The target is a Uma2 family endonuclease from Eubacteriales, possibly just one domain of it. The binder is a nanobody (VHH), numbered sequentially along its chain rather than by an antibody scheme.

Target sequence: MSTAVDYKHYREEIIDGKVYYMSPSANPIHGRIIGNVYYVFKSYLKGKTCQVFTDTIDVYLDDKKEDRVIPDVSVLCNKDCFTNRGYEGVPSLVVEVLSPTSVSRDRKIKFNLYEKYGVKEYWIIDPVNKVLEQYVLIDGKYSLEGIFVKLEEYDKERINENEISEFKSSFKTSIFDELVVAVDDIFE

Starting binder: DVQLVESGGGVVQPGGSLRLSCVASGYSVEDMYMGWYRQAPGKEREKVAHISSYGVTNYADSAKGRFTISRDESKNTVYLQMNSLRPEDTAAYYCRAIAIFRSGIYWGQGTLVTVSS

Predicted structure:
Amino acid sequence: MSTAVDYKHYREEIIDGKVYYMSPSANPIHGRIIGNVYYVFKSYLKGKTCQVFTDTIDVYLDDKKEDRVIPDVSVLCNKDCFTNRGYEGVPSLVVEVLSPTSVSRDRKIKFNLYEKYGVKEYWIIDPVNKVLEQYVLIDGKYSLEGIFVKLEEYDKERINENEISEFKSSFKTSIFDELVVAVDDIFE
Amino acid sequence: DVQLVESGGGVVQPGGSLRLSCVASGYSVEDMYMGWYRQAPGKEREKVAHISSYGVTNYADSAKGRFTISRDESKNTVYLQMNSLRPEDTAAYYCRAIAIFRSGIYWGQGTLVTVSS
């Protein structure tokens, strides 16, 4: 009888009908970044129709239930898609915070999945390097709109002064014209 | 540790082409945010092109339509194909990488491109 990993406390994702188990995060920085992202959107969305969720909602991307995800953060803008099981529709924006167990193939599968279903904006956050990649859907394909890095004082000492000016401190989403996101607020 | 080595620079006439190579070691280019930058004498270093770990490309306005960034995962190499070169493209060209789950920013030593008639 095996005493290997017990998945009963893991959340399941289904991609192309295959089951993927989400390991629990042990890294408090992962959870803190999720909370910071949530707060940025929640504060902006107060009194507005879109809603923001963390990893507590299942998102069903298709009617056949072959593509079901649990994004780290999702911005959900169609109130008619909320059901007692979660959200049955395509999010306007998804954020995934990478974990040390992420493998390149699994990350590419998710990237292609969100592009396929037409998620308008996709953020991929590396908590170790403090890098945010912002992808925006243009004509059915993701374009890399920006890459944003929080520079620590140690990093600033290691790079040339003229390189620092290329690192923007804030950016806008493609889905909300009036929201300005401070990079420091994400990685605080 | 991650190391980046550029090659392919040289002297070329206006209208010519060059292909720059950036060979990475110590980490897979599939797990890197990589790009080409350039710095002309007396000017700030500027982005030329980026390629994400997912293969999505982005170009500076000055490079669009003339330059192509690509990667060959089997050789662990990122390329910059530069066509229709102009004298204003004269610069030192640098490869930069940010490795997923590695701290820091990695640069190559640069390769010089001179476009002169």

The site spans a target loop and helix from L98 to F111, strands and a loop from I124 to Y135, and a strand from Y142 to I147. Every structure and outcome here is computed, not measured in a laboratory. Each variant is made from the current lead and compared with it, beginning with the starting binder.

Would S53→G + R96→N be a regrettable order, judging by predicted binding? Binder S53 in CDR2 only grazes target K108 and E133, and R96 in CDR3 grazes target F167.

Result: Not really; predicted binding is about the same, and the lead stays. Neither old side chain appears to contribute much, though the variant has no reliable pose to confirm this.

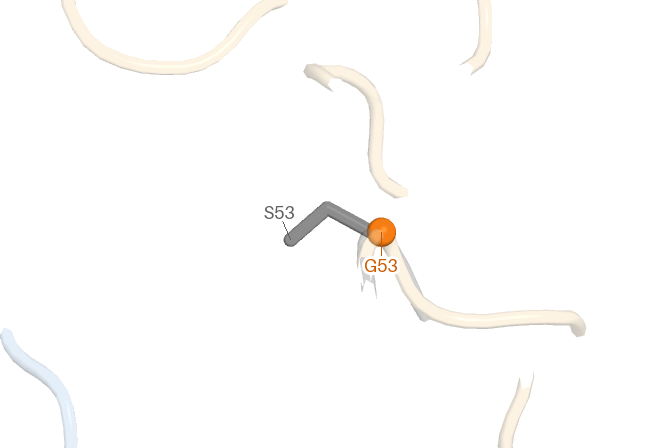
S53→G, with no target residue close enough to draw; close-ups show old side chains in gray, new ones in orange and target residues in blue. Dashes in these pictures mark polar contacts in a single prediction; the text goes by what most predictions agree on, which may be fewer bonds.

Does Y33→H + F101→R reduce the binder's predicted hold? Y33 in CDR1 rests against target V131, E133 and I147. F101 in CDR3 lies against target L98, S99, P100 and V128, with a backbone hydrogen bond to D126.

Result: Yes, the predicted hold is reduced, and no dependable pose emerges. Both edits put more polar groups against partly nonpolar surfaces, so either could be responsible.

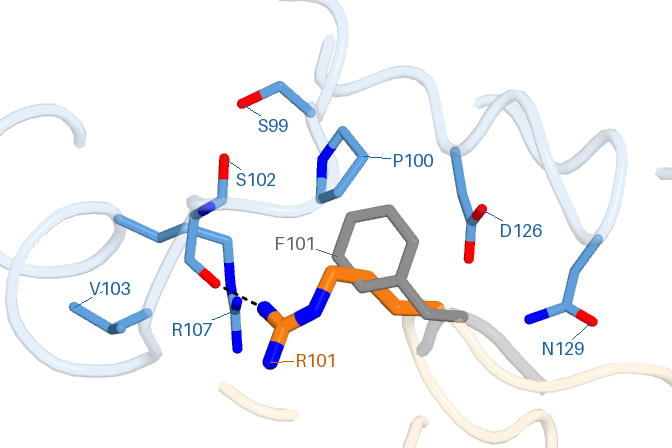
F101→R near target S99, P100, S102 and D126.

What does Y33→R alone do to predicted binding? The binder's tyrosine covers target V131, E133 and I147.

Result: It impairs predicted binding, leaving the pose uncertain. Arginine could in principle pair with E133, but a flexible, charged chain is probably a poor substitute for a ring beside valine and isoleucine.

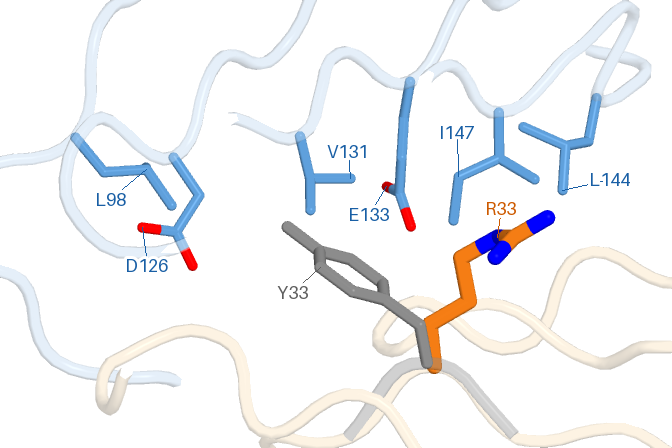
Y33→R, laid onto the earlier design's pose, with target D126, V131, E133 and I147.

Does S53→K + I105→L strengthen the predicted hold? Binder S53 sits just within reach of target K108 and E133, while I105 in CDR3 brushes target L151, R158, I159 and F167.

Result: No, predicted binding gets weaker, with no trustworthy pose. Lysine's added bulk and charge look more disruptive than the leucine swap, but this variant cannot separate them.

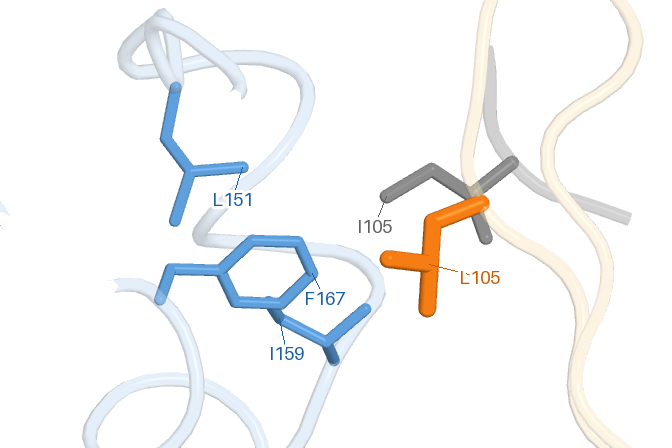
I105→L beside target L151, I159 and F167.

Would ordering A99→T + G104→E be a mistake for predicted binding? In CDR3, the backbone of A99 hydrogen-bonds to target N129, and G104 lightly touches target N129 and R158.

Result: Probably; predicted binding gets worse, and the pose is unresolved. Larger side chains may distort the loop that presents its backbone to N129.

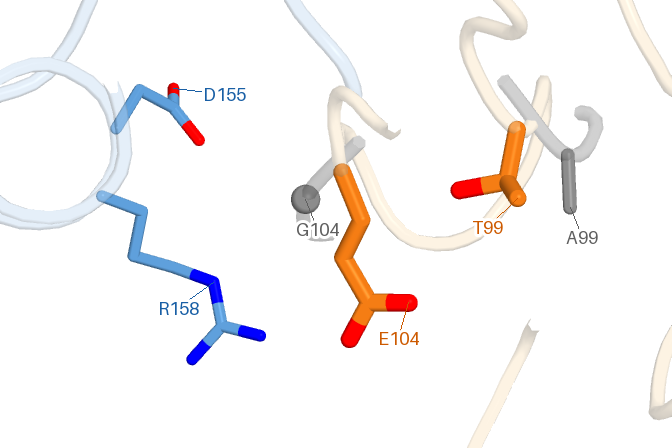
A99→T + G104→E with target D155 and R158.

Does I100→E loosen the modelled grip? This CDR3 isoleucine leans on target L98.

Result: No, the modelled grip is essentially unaffected, and the lead stays. E100 forms a salt bridge with target R107, which plausibly offsets the lost hydrophobic contact.

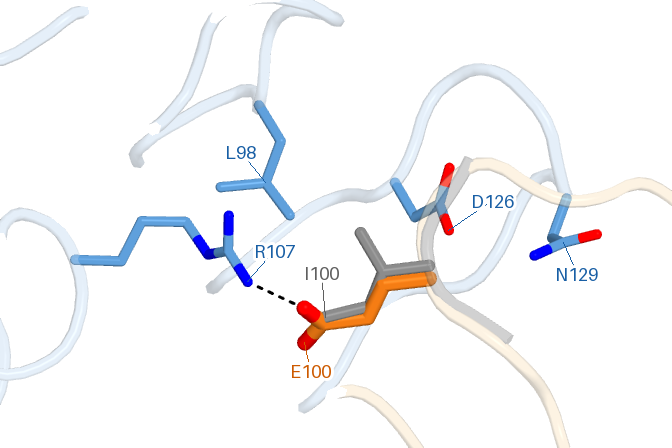
I100→E among target L98, R107, D126 and N129.

How does D31→K affect expected binding? D31 in CDR1 forms a salt bridge with target R107.

Result: It impairs expected binding, and the variant cannot be placed reliably. Reversing the charge likely turns attraction to R107 into repulsion.

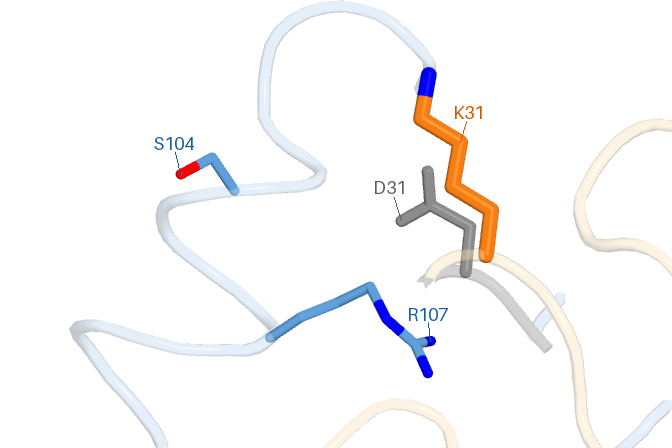
D31→K near target S104 and R107.

Does V56→E tighten the predicted hold? V56 in CDR2 nestles among target F111, Y135, S143 and L144.

Result: No, predicted binding weakens, and no clear pose is found. Burying a carboxylate in this largely hydrophobic patch would probably cost it water without supplying a charged partner.

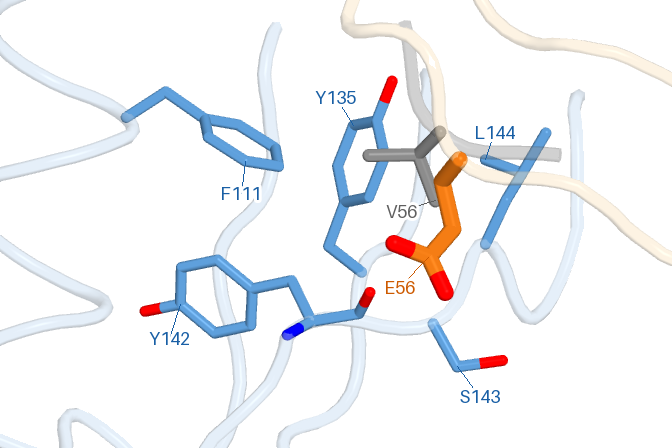
V56→E with target F111, Y135, S143 and L144.

Is I100→G + I105→D an order to regret, going by the prediction? Binder I100 contacts target L98, and I105 skims target L151, R158, I159 and F167.

Result: Probably; predicted binding worsens, and the pose is in doubt. Glycine removes a side chain and may loosen CDR3, while aspartate brings charge to mostly nonpolar neighbours. Either could account for the decline.

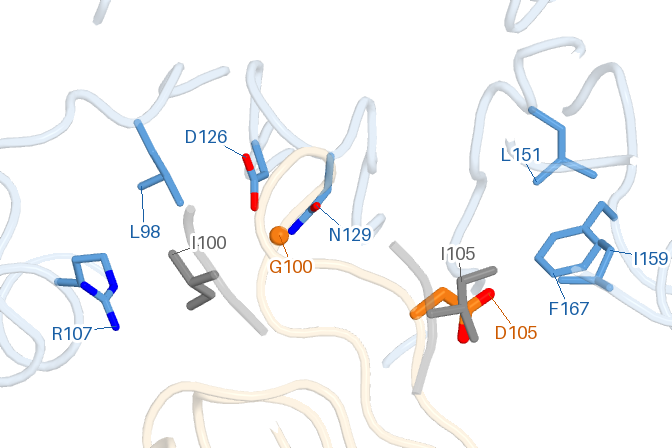
I100→G + I105→D, laid onto the earlier design's pose, with target L98, R107, L151, I159 and F167.

Does F101→Y + S103→H reduce the computed hold? Binder F101 covers target L98, S99, P100 and V128. Its backbone bonds to target D126, and that of S103 in CDR3 bonds to target N129.

Result: No, the computed hold barely changes, so the lead stays. Y101 keeps those contacts and adds target P127, and H103 keeps the backbone bond. Binder I98, however, loses its packing against target N129 and V131, so gains and losses may cancel.

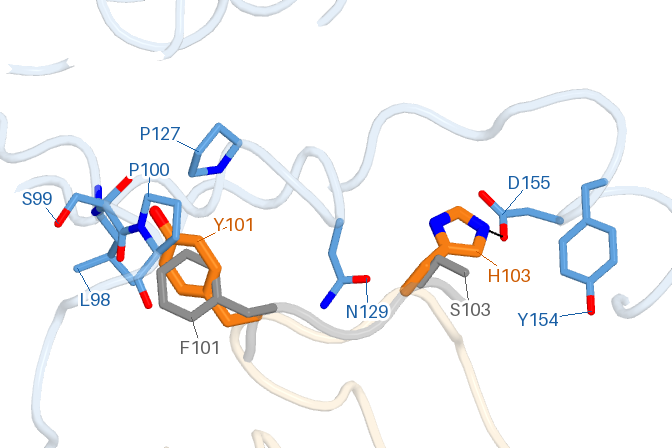
F101→Y + S103→H with target L98, P100, P127 and N129.

What does Y54→G + R96→L do to predicted binding? Y54 in CDR2 fits among target R107, K108, F111, I124 and Y135, whereas binder R96 hardly reaches target F167.

Result: It impairs predicted binding and yields no convincing pose. Losing the well-surrounded ring is the likelier cause, since an earlier variant tolerates replacing R96, but neither edit is tested alone.

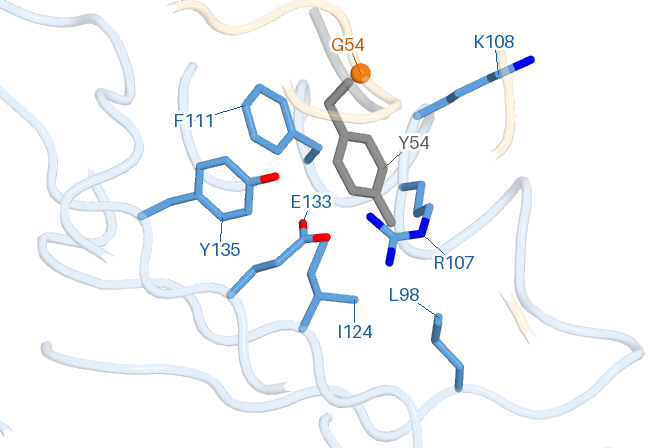
Y54→G with target R107, K108, F111, I124 and Y135.

Does S53→K by itself strengthen the modelled hold? The binder's serine makes only glancing contact with target K108 and E133.

Result: No, modelled binding gets weaker, without a reliable pose. This edit could therefore explain the earlier decline with I105→L. As the glycine variant holds level, lysine may be too large here, or repelled by K108.

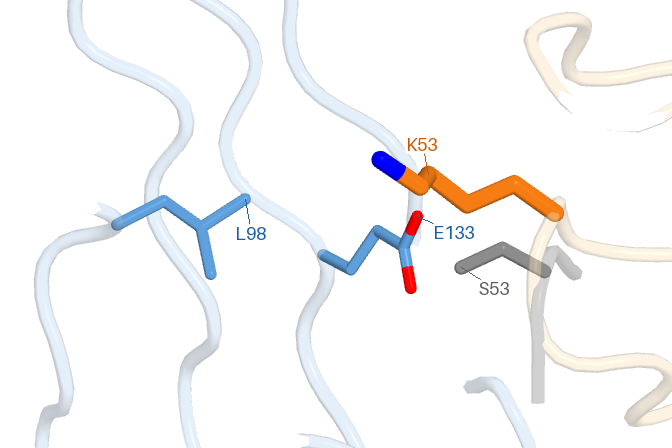
S53→K near target L98 and E133.

Would N58→L be a regrettable order in terms of predicted binding? N58 in CDR2 just grazes target L144.

Result: No, it improves predicted binding greatly and becomes the current lead. L58 touches target L144 and I147 only lightly, while binder Y33 gains a hydrogen bond to target D126. Leucine may suit this nonpolar edge and help the binder settle, though its own contacts do not explain so large a gain.

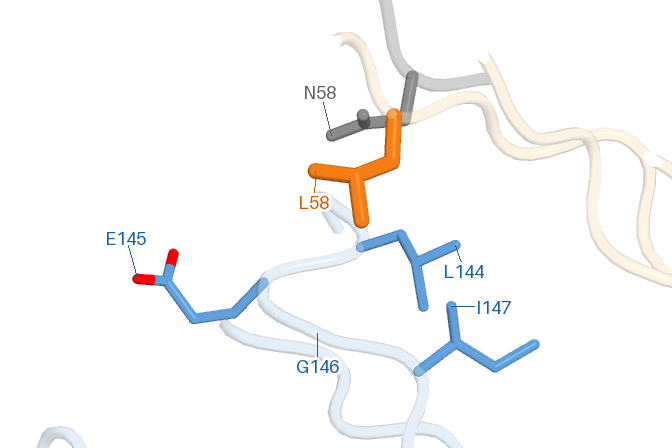
N58→L beside target L144, E145, G146 and I147.

Does F101→L reduce the predicted hold? In the current lead, F101 still lies against target L98, S99, P100 and V128, but lacks its backbone bond to D126.

Result: No, the predicted hold becomes firmer, and this variant takes the lead. L101 trades target P100 for P127 and regains the bond to D126. The smaller hydrophobic side chain may let the backbone sit closer.

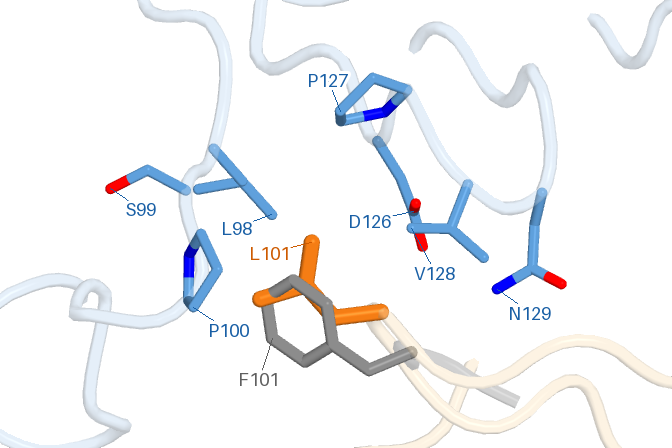
F101→L among target L98, S99, D126, P127 and V128.

How does Y33→F + I100→F affect computed binding? Binder Y33 now hydrogen-bonds to target D126 and rests against it, V131, E133 and I147. Binder I100 now leans on target R107.

Result: It impairs computed binding. F33 lacks the hydroxyl needed for the hydrogen bond and shifts to target L144 and I147, while F100 contacts target L98, R107 and E133. The lost bond is a plausible cause, although the bulkier F100 may contribute.

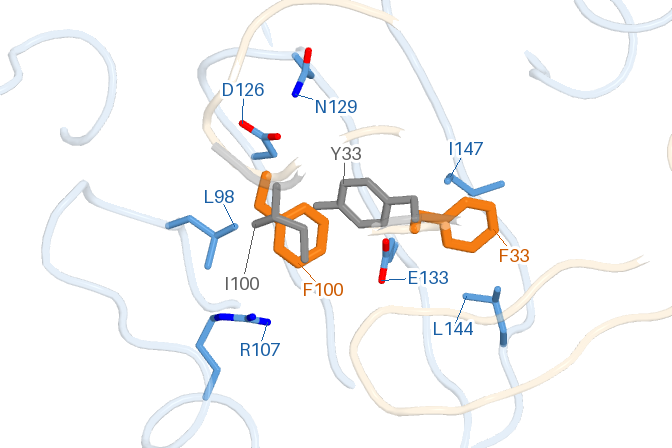
Y33→F + I100→F with target L98, R107, D126, E133, L144 and I147.

Does L101→R strengthen the predicted hold? Binder L101 fits against target L98, S99, P127 and V128, with its backbone bonded to D126.

Result: No, predicted binding gets far weaker. R101 keeps the D126 bond, lies against target P100 and hydrogen-bonds to the backbone of P100 and S102. However, the leucine's packing disappears, and binder Y33 loses target I147. The new polar bonds apparently cannot replace the hydrophobic fit.

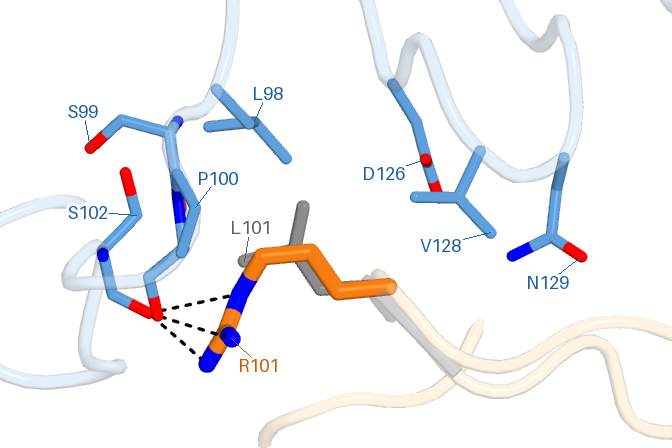
L101→R with target L98, P100, S102, D126 and V128.

Would ordering V56→I + L58→I be a mistake for expected binding? Binder V56 sits among target F111, Y135, S143 and L144, and L58 brushes target L144 and I147.

Result: Probably; expected binding gets worse. I56 keeps the same partners, I58 grazes target L144 and E145, and binder Y33 loses its bond to target D126. Either change in shape may nudge the binder out of position.

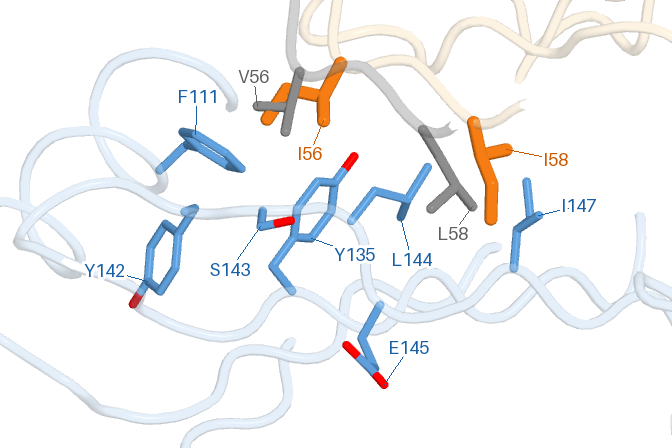
V56→I + L58→I with target F111, Y135, L144, E145 and I147.

Does H50→Y + S103→K loosen the predicted grip? H50 in CDR2 scarcely touches target E133, L144 and I147, and binder S103 now only skims target V128 and N129.

Result: No, the predicted grip becomes firmer, and the variant becomes the current lead. Y50 hydrogen-bonds to target E133 and settles against L144 and I147, while K103 remains peripheral. The tyrosine's longer reach is the likelier explanation, though neither edit is isolated.

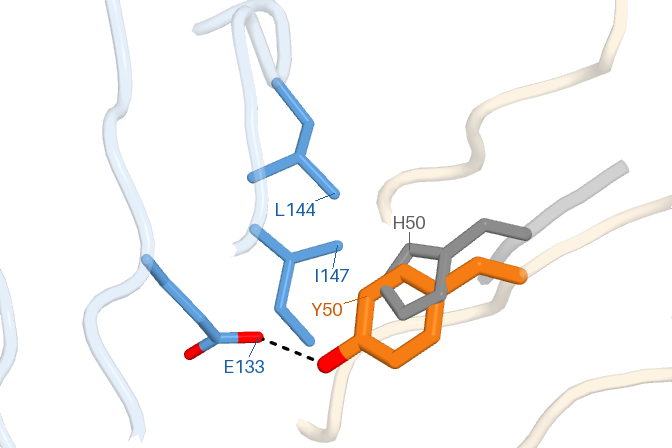
H50→Y with target E133, L144 and I147.

The best design overall carries H50→Y + N58→L + F101→L + S103→K. Its modelled interface is confident, and its predicted binding is far better than the starting binder's.

Final binder: DVQLVESGGGVVQPGGSLRLSCVASGYSVEDMYMGWYRQAPGKEREKVAYISSYGVTLYADSAKGRFTISRDESKNTVYLQMNSLRPEDTAAYYCRAIAILRKGIYWGQGTLVTVSS

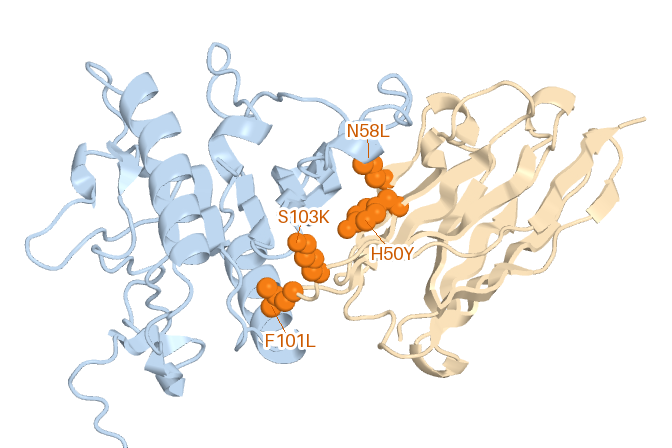
The whole final complex, with the target in pale blue, the binder in pale orange and side chains that differ from the start as orange spheres.

The predictions favor a binder that matches this target's alternating charged and nonpolar patches. Acidic binder residues at 30 and 31 pair with target K108 and R107. Tyrosines at 33 and 50 combine ring packing with hydrogen bonds to target D126 and E133, respectively, and Y54 fills the space by target F111, I124 and Y135. Valine at 56 and leucine at 58 suit the surface around target L144. In CDR3, leucine is the preferred side chain of those tried at 101, while the loop's backbone bonds to target D126 and N129. Binder position 100 accepts isoleucine or, in the starting design, glutamate.

The predictions argue against positive charge at binder positions 31, 33, 53 and 101, and against negative charge at 56. More tentatively, because the evidence comes from paired edits, they disfavor removing the ring at 54 or the hydroxyl at 33, enlarging 99 and 104, and substituting isoleucine at 56 and 58.